# Editing a minibinder against a Calditrichota UPF0102 protein

We start with an 86-residue minibinder that lays its first strand alongside a strand of its target, the UPF0102 protein D6715_14085 from Calditrichota. Every structure and every shift in binding we discuss is computed, and none has been checked by measurement.

Here is the target: MPGRKQKTGDWGEEVAVRYLLSKGFQILERNYRGEYGGEIDIIAREGNQVVFVEVKSGRTGAYGPPEERITRRKQRQLYKIAGQYIQEHPELKTDFRFDAVIVDGTRNRFEIRHYRNAFYL

And here is the starting design: MPEVEVIRPREGLTIDVDEKEDYFIVEVKAEEGEEALEEIVLFFKIQGISESNTVEEFFEFLKKEGAKVEFVGNKLRIIAKIKKLQ

Structure prediction before any mutation:
Amino acid sequence: MPGRKQKTGDWGEEVAVRYLLSKGFQILERNYRGEYGGEIDIIAREGNQVVFVEVKSGRTGAYGPPEERITRRKQRQLYKIAGQYIQEHPELKTDFRFDAVIVDGTRNRFEIRHYRNAFYL
Amino acid sequence: MPEVEVIRPREGLTIDVDEKEDYFIVEVKAEEGEEALEEIVLFFKIQGISESNTVEEFFEFLKKEGAKVEFVGNKLRIIAKIKKLQ
Repeated sequence: MPGRKQKTGDWGEEVAVRYLLSKGFQILERNYRGEYGGEIDIIAREGNQVVFVEVKSGRTGAYGPPEERITRRKQRQLYKIAGQYIQEHPELKTDFRFDAVIVDGTRNRFEIRHYRNAFYL
Repeated sequence: MPEVEVIRPREGLTIDVDEKEDYFIVEVKAEEGEEALEEIVLFFKIQGISESNTVEEFFEFLKKEGAKVEFVGNKLRIIAKIKKLQ
């Protein structure tokens, strides 16, 4: 019986986490849910910035720049969820940003594209 | 300012990973083995196979795990069965 951890999405997020750790990020939270739906895949810190990270994984070269792949509706949703997190953590008096991490390919051959400041409102 | 960092396997590098419940079976082939070493270290790390940060640490890790490491000229081949990290 195959293990439950064989799904590509789970693997891609784990790769993204390890990539961020290798770049000196600190992981603050994963799969943070908004009160009204949606979630932020990874919340991290790089230096003095809180970084909200959207992870896209899959076996396709069709992933373009995040602004072409993340709708304005999704961007507004992510901002709302980020606001919820910031309100819950007033001790984080610092700048924040949104990044995207694309894990494109399979376990045997993949690439990572990390877009810093992937979008703004 | 917006920026993108891309990490991808170089030409002539393949890393085949077969993940089992308690271990990995890994085969690496690199046409330019010396040039690929730091990239191999990084990929093992982000795949969760190794915690090594330098090439020296990586070869010590491979030796400890009983991996077969072969250079034929500059072509590199690694075959290993590696226990999963805890």

The binder's E3, E5 and I7 pair, backbone to backbone, with the target's R116, H114 and I112. Nearby, the binder's first helix sets F43, I46 and Q47 against target F110. Salt bridges join binder E5, R8 and E19 to target K23, E111 and R107, respectively. Each trial edits the best design so far, which we call the working design.

## Q47->I

All told, the Q47->I variant is predicted to bind the target more weakly. The glutamine rests on target F110 and hydrogen-bonds to the backbone of target R107. Isoleucine still meets F110, but its side chain cannot hydrogen-bond, which plausibly explains the loss. Binder E19 also stops packing against R107. We keep glutamine.

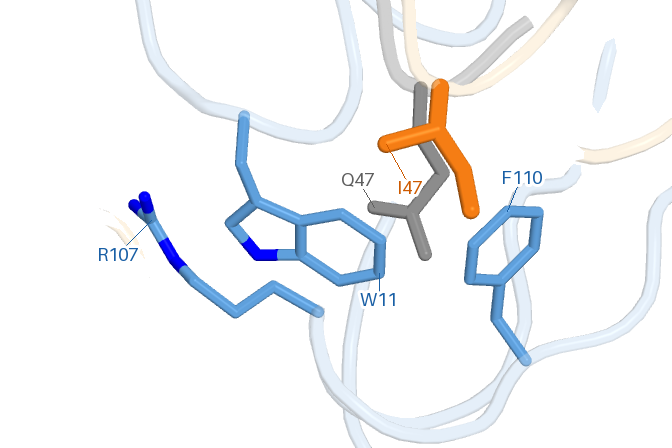
Q47->I, with the old side chain gray, the new one orange, and target W11, R107 and F110 blue. Each close-up shows one of several predicted models, with close polar atoms joined by dashes; a bond that most other predictions lack is treated as absent in the text.

## P2->K

The P2->K variant is one to drop, with worse predicted binding. In the binder's opening loop, proline only grazes target R116 and N117, whereas lysine lies against target E67. That new contact does not explain the decline.

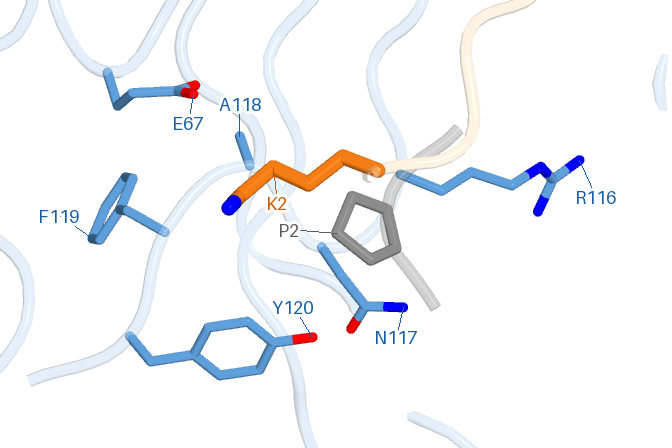
P2->K, with target residues including E67, R116 and N117.

## R8->P and L13->E

R8->P with L13->E gives what is predicted to be a far worse binder. Beforehand, the loop arginine forms a salt bridge with target E111, and the backbone of L13, in the binder's second strand, hydrogen-bonds to target R109. Afterward, the binder cannot be placed reliably. Proline may distort the loop, or glutamate may disturb local packing, but we cannot separate the two.

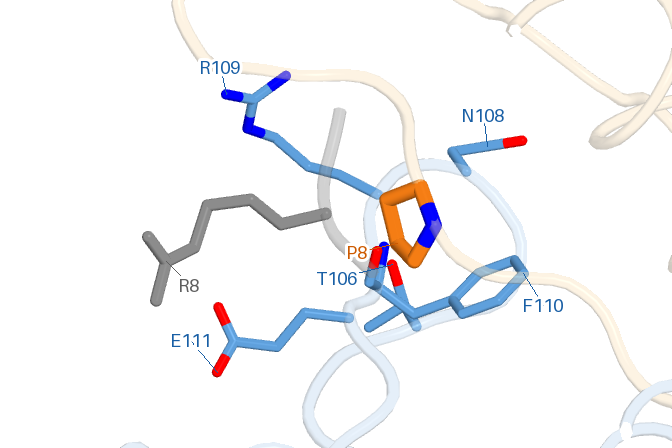
R8->P near target R109, F110 and E111, with the variant laid onto the earlier design's pose.

## V17->L and E32->N

The computed effect of V17->L with E32->N is unfavorable for binding. Like valine, the leucine in the binder's second strand leans on target R107 and makes a backbone hydrogen bond to target N108. Binder loop position 32 has no lasting contact either way, and binder V6 gains packing on target E111. The contacts leave this loss unexplained, and we keep neither edit.

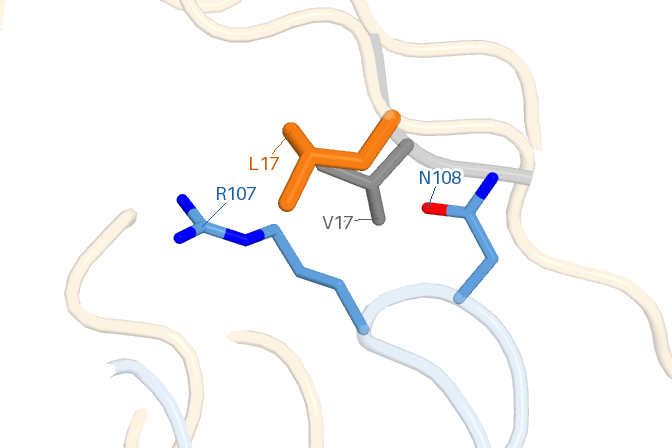
V17->L beside target R107 and N108.

## Q47->K

Note that Q47->K greatly weakens predicted affinity for the target. Where glutamine engages target F110 and the R107 backbone, the lysine variant has no dependable placement. We might infer that a positive charge sits poorly near target R107 and R109, and that lysine cannot reproduce the amide's bonding geometry.

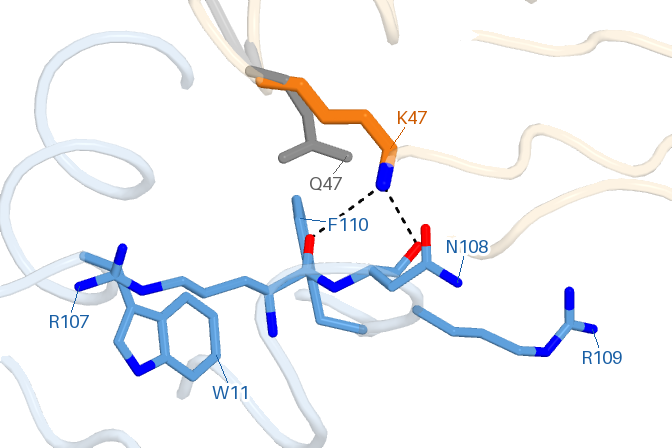
Q47->K among target W11, R107, N108, R109 and F110.

## V17->Y and I46->H

V17->Y with I46->H is a large predicted regression from the working design. The valine lies against target R107, while the isoleucine occupies a hydrophobic patch formed by target Y19, F110 and I112. No convincing bound arrangement emerges for the variant. Polar histidine may suit that patch badly, though the bulky tyrosine could also be responsible. Our working design is still the starting one.

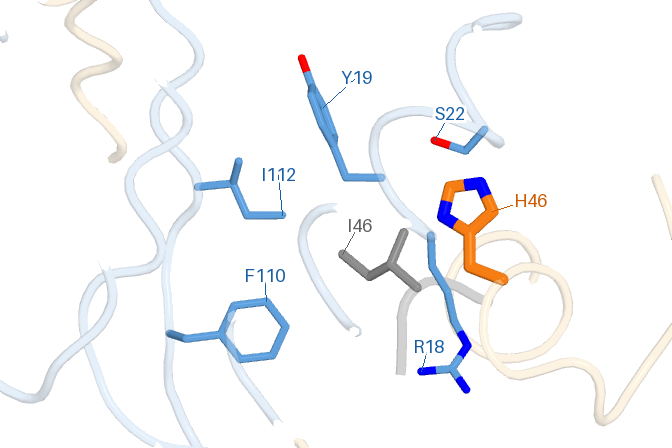
I46->H near target Y19, F110 and I112, with the variant superimposed on the earlier design's pose.

## L42->Y

All told, the L42->Y variant is modelled as binding the target more strongly. From the binder's first helix, leucine scarcely reaches S22 on a target helix. Tyrosine both packs against that serine and hydrogen-bonds to it, so its extra reach and hydroxyl probably account for the gain. Elsewhere, binder V6 picks up packing on target E111, and binder E19 loses its packing on target R107. We carry Y42 forward.

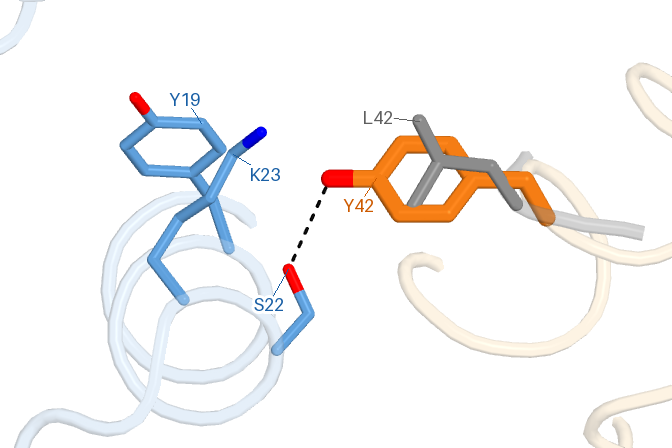
L42->Y with target Y19, S22 and K23.

## F43->M and K45->L

The variant with F43->M and K45->L is a keeper, expected to bind the target better. Both edits lie in the binder's first helix. Methionine meets target F110 as phenylalanine does, and leucine, like lysine, only brushes target R18. Binder E3 gains packing on target R116, while binder L13 loses its backbone bond to target R109.

Flexible methionine may fit the ring better, or leucine may steady the helix, but neither edit can take the credit alone. The working design now carries Y42, M43 and L45.

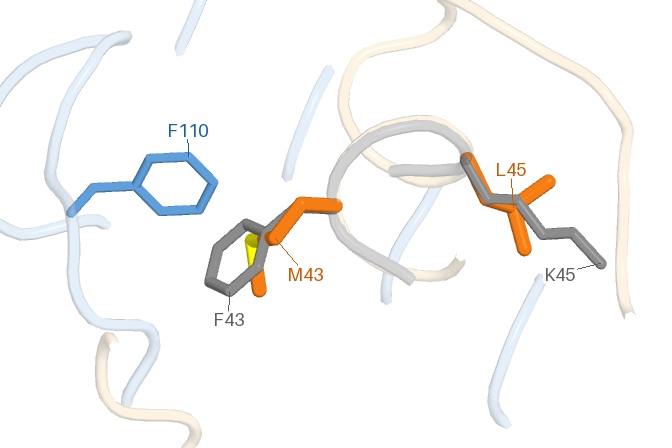
F43->M and K45->L, shown with target F110.

## R8->K and I79->T

R8->K with I79->T is, by prediction, probably a neutral change. In the binder's loop, lysine keeps arginine's packing on target E111 but gives up the salt bridge. Position 79, in the binder's fifth strand, has no regular target partner before or after. We adopt neither edit.

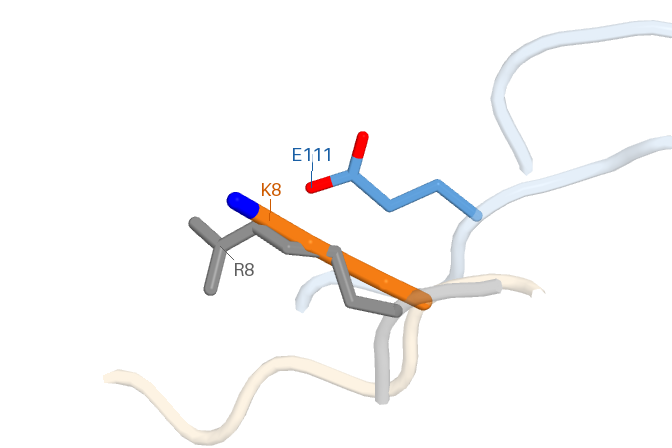
R8->K beside target E111.

## R8->K and E65->Q

The modelled effect of R8->K with E65->Q is roughly neutral for binding. Again the packing on target E111 survives without the salt bridge, and neither residue at position 65, in the binder's second helix, holds onto the target. This suggests that the bridge is dispensable.

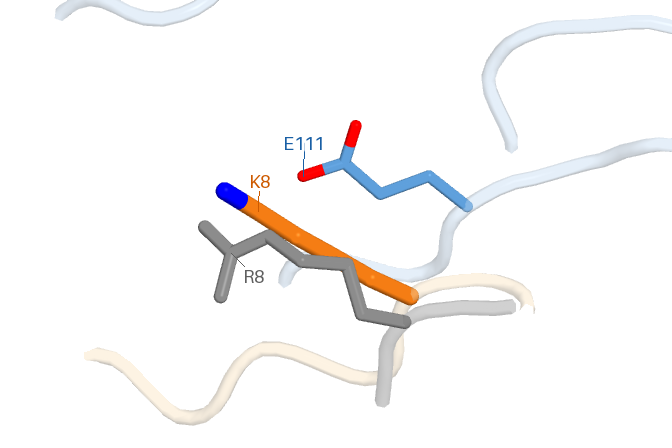
R8->K, with target E111 drawn.

## V72->I

Note that V72->I leaves predicted affinity about as it is. Neither side chain, on the binder's fourth strand, makes a sustained contact with the target, and the fold presumably tolerates so conservative a swap. We keep valine.

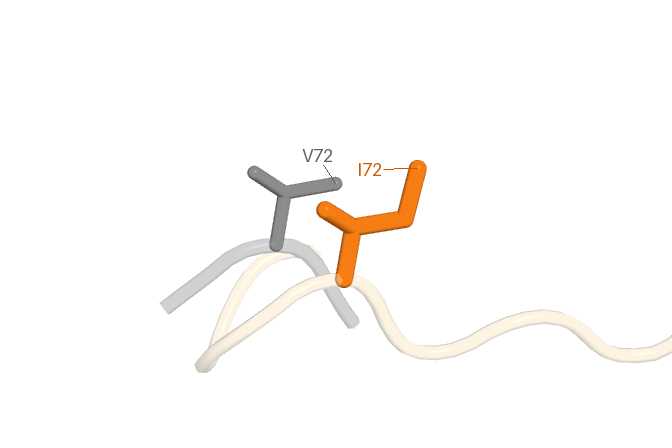
V72->I, with no target residue close enough to draw.

## R8->K and I25->E

R8->K with I25->E brings essentially no predicted change from the working design. Lysine again touches target E111 without a salt bridge, and position 25, in the binder's third strand, makes no consistent target contact either way. Binder Q47 gains a hydrogen bond to target R107, but with no net benefit, so we leave both edits behind.

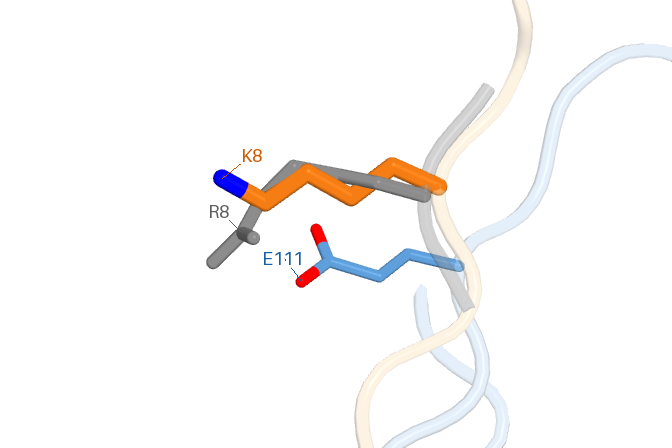
R8->K and neighboring target E111.

## Q47->Y

All told, the Q47->Y variant is expected to bind the target more weakly. Tyrosine stays on target F110, but trades glutamine's bond to the target R107 backbone for one to the N108 backbone. It also packs against N108, and its own backbone bonds to target R18.

The changes spread. Binder I7, D16 and I46 gain contacts with target I112, R109 and R18, respectively, while binder V6 and R8 lose packing on target E111, and binder P9 on target R109. The ring may push the interface into a poorer fit, so new contacts need not mean progress. Glutamine stays.

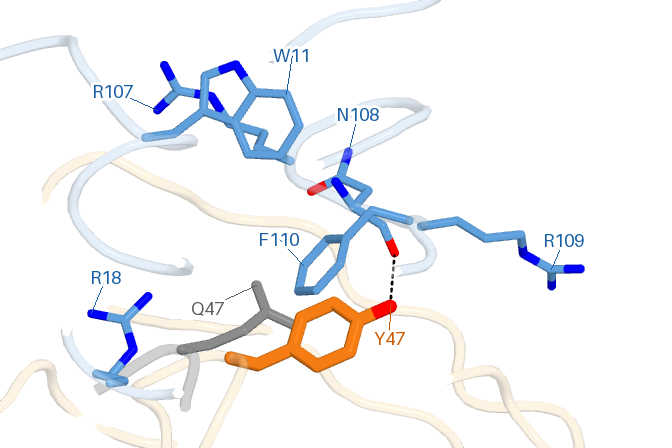
Q47->Y with target residues including R18, R107, N108 and F110.

## I7->V and I15->F

The variant with I7->V and I15->F shows no real gain or loss in predicted binding. Valine preserves the first strand's packing on target Y19 and its backbone pairing with target I112, and adds packing on I112. In the binder's second strand, phenylalanine settles against target N108, which isoleucine hardly reaches. The added packing brings no evident advantage, and the working design stands.

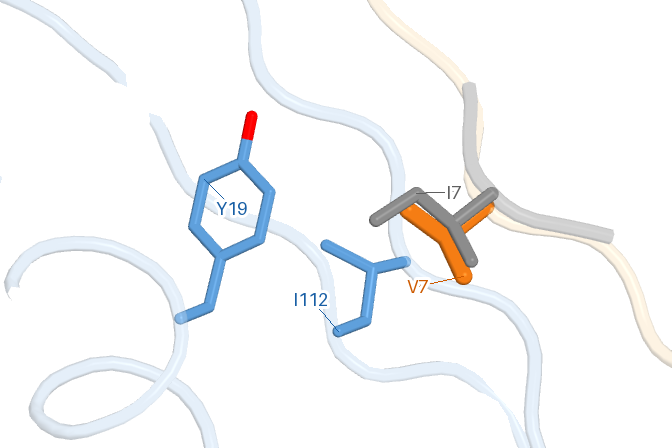
I7->V with target Y19 and I112.

## E65->Q

E65->Q alone is computed to be a probably neutral change. Neither side chain on the binder's second helix engages the target steadily, which fits that result. A salt bridge appears between binder E5 and target R116 without a clear payoff, and we keep E65.

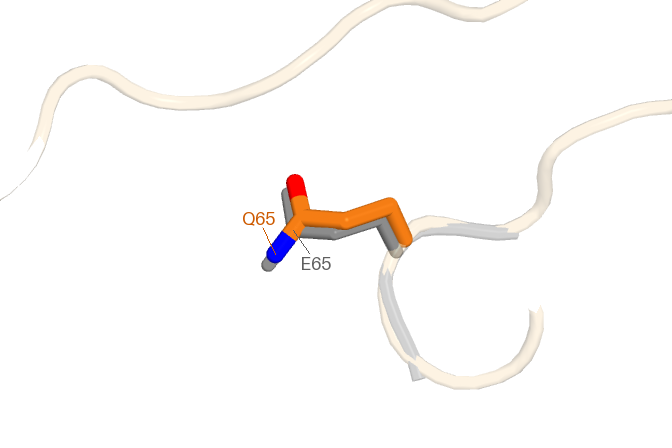
E65->Q, with no target residue near enough to show.

## I79->T

The predicted effect of I79->T alone is about neutral for binding. Neither isoleucine nor the smaller, more polar threonine keeps up a target contact, so this fifth-strand position seems to matter little to the interface. We keep isoleucine.

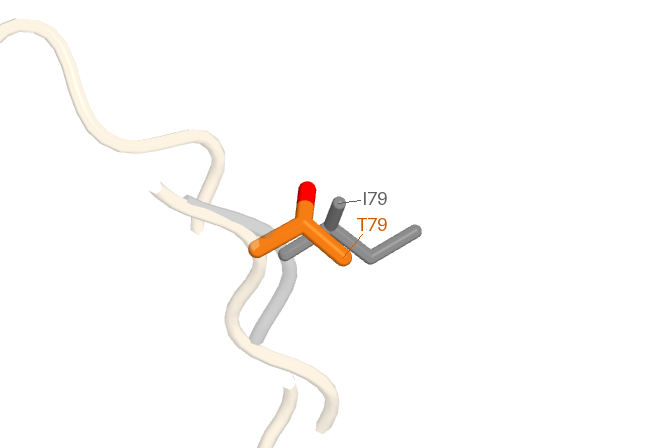
I79->T, with no target residue within drawing range.

## I15->K and M43->W

Note that I15->K with M43->W sharply weakens predicted affinity. In the working design, the isoleucine skims target N108 and the methionine rests on target F110, but the variant's position is too uncertain to read contacts from. Tryptophan may be too large for a site that accepts phenylalanine and methionine, or lysine may be repelled by the target's nearby arginines. We discard both edits.

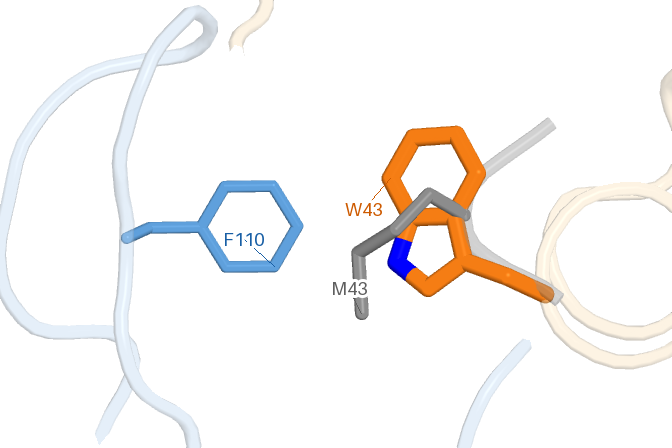
M43->W near target F110, with the variant overlaid on the earlier design's pose.

## L42->Y, F43->M and K45->L together

Our best design overall carries L42->Y, F43->M and K45->L. It is predicted to bind far better than the starting design, and its interface is modelled with confidence.

Here is its sequence: MPEVEVIRPREGLTIDVDEKEDYFIVEVKAEEGEEALEEIVYMFLIQGISESNTVEEFFEFLKKEGAKVEFVGNKLRIIAKIKKLQ

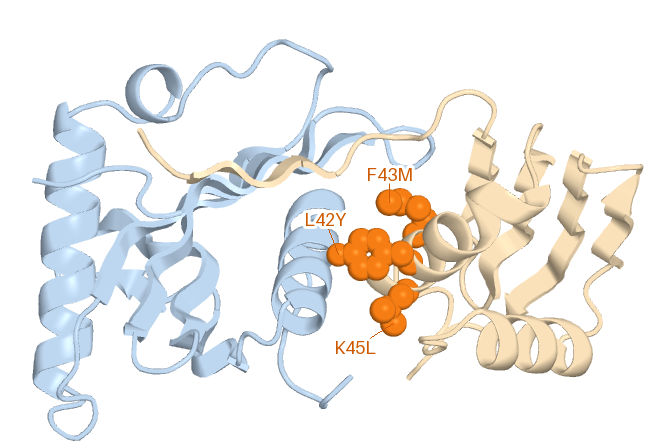
The whole final complex, with the target pale blue, the binder pale orange, and the side chains from L42->Y, F43->M and K45->L as orange spheres.

So what does this target want from a binder? The predictions favor a strand paired with target I112, H114 and R116, with a branched hydrophobic residue at binder position 7 against target Y19. On the binder's helix, they favor tyrosine at 42 to reach target S22, hydrophobic residues at 43 and 46 over target F110, and glutamine at 47 to bond with the target R107 backbone. Binder M43 and L45 are supported only as a pair, and binder position 8 appears to accept arginine or lysine.

The predictions argue against isoleucine, lysine or tyrosine at binder position 47, and against lysine at 2. They also disfavor V17->L with E32->N and, much more strongly, R8->P with L13->E, V17->Y with I46->H, and I15->K with M43->W, although we cannot assign blame within those pairs. Edits away from the interface offer little, and the predicted gains come from the helix that faces target S22 and F110.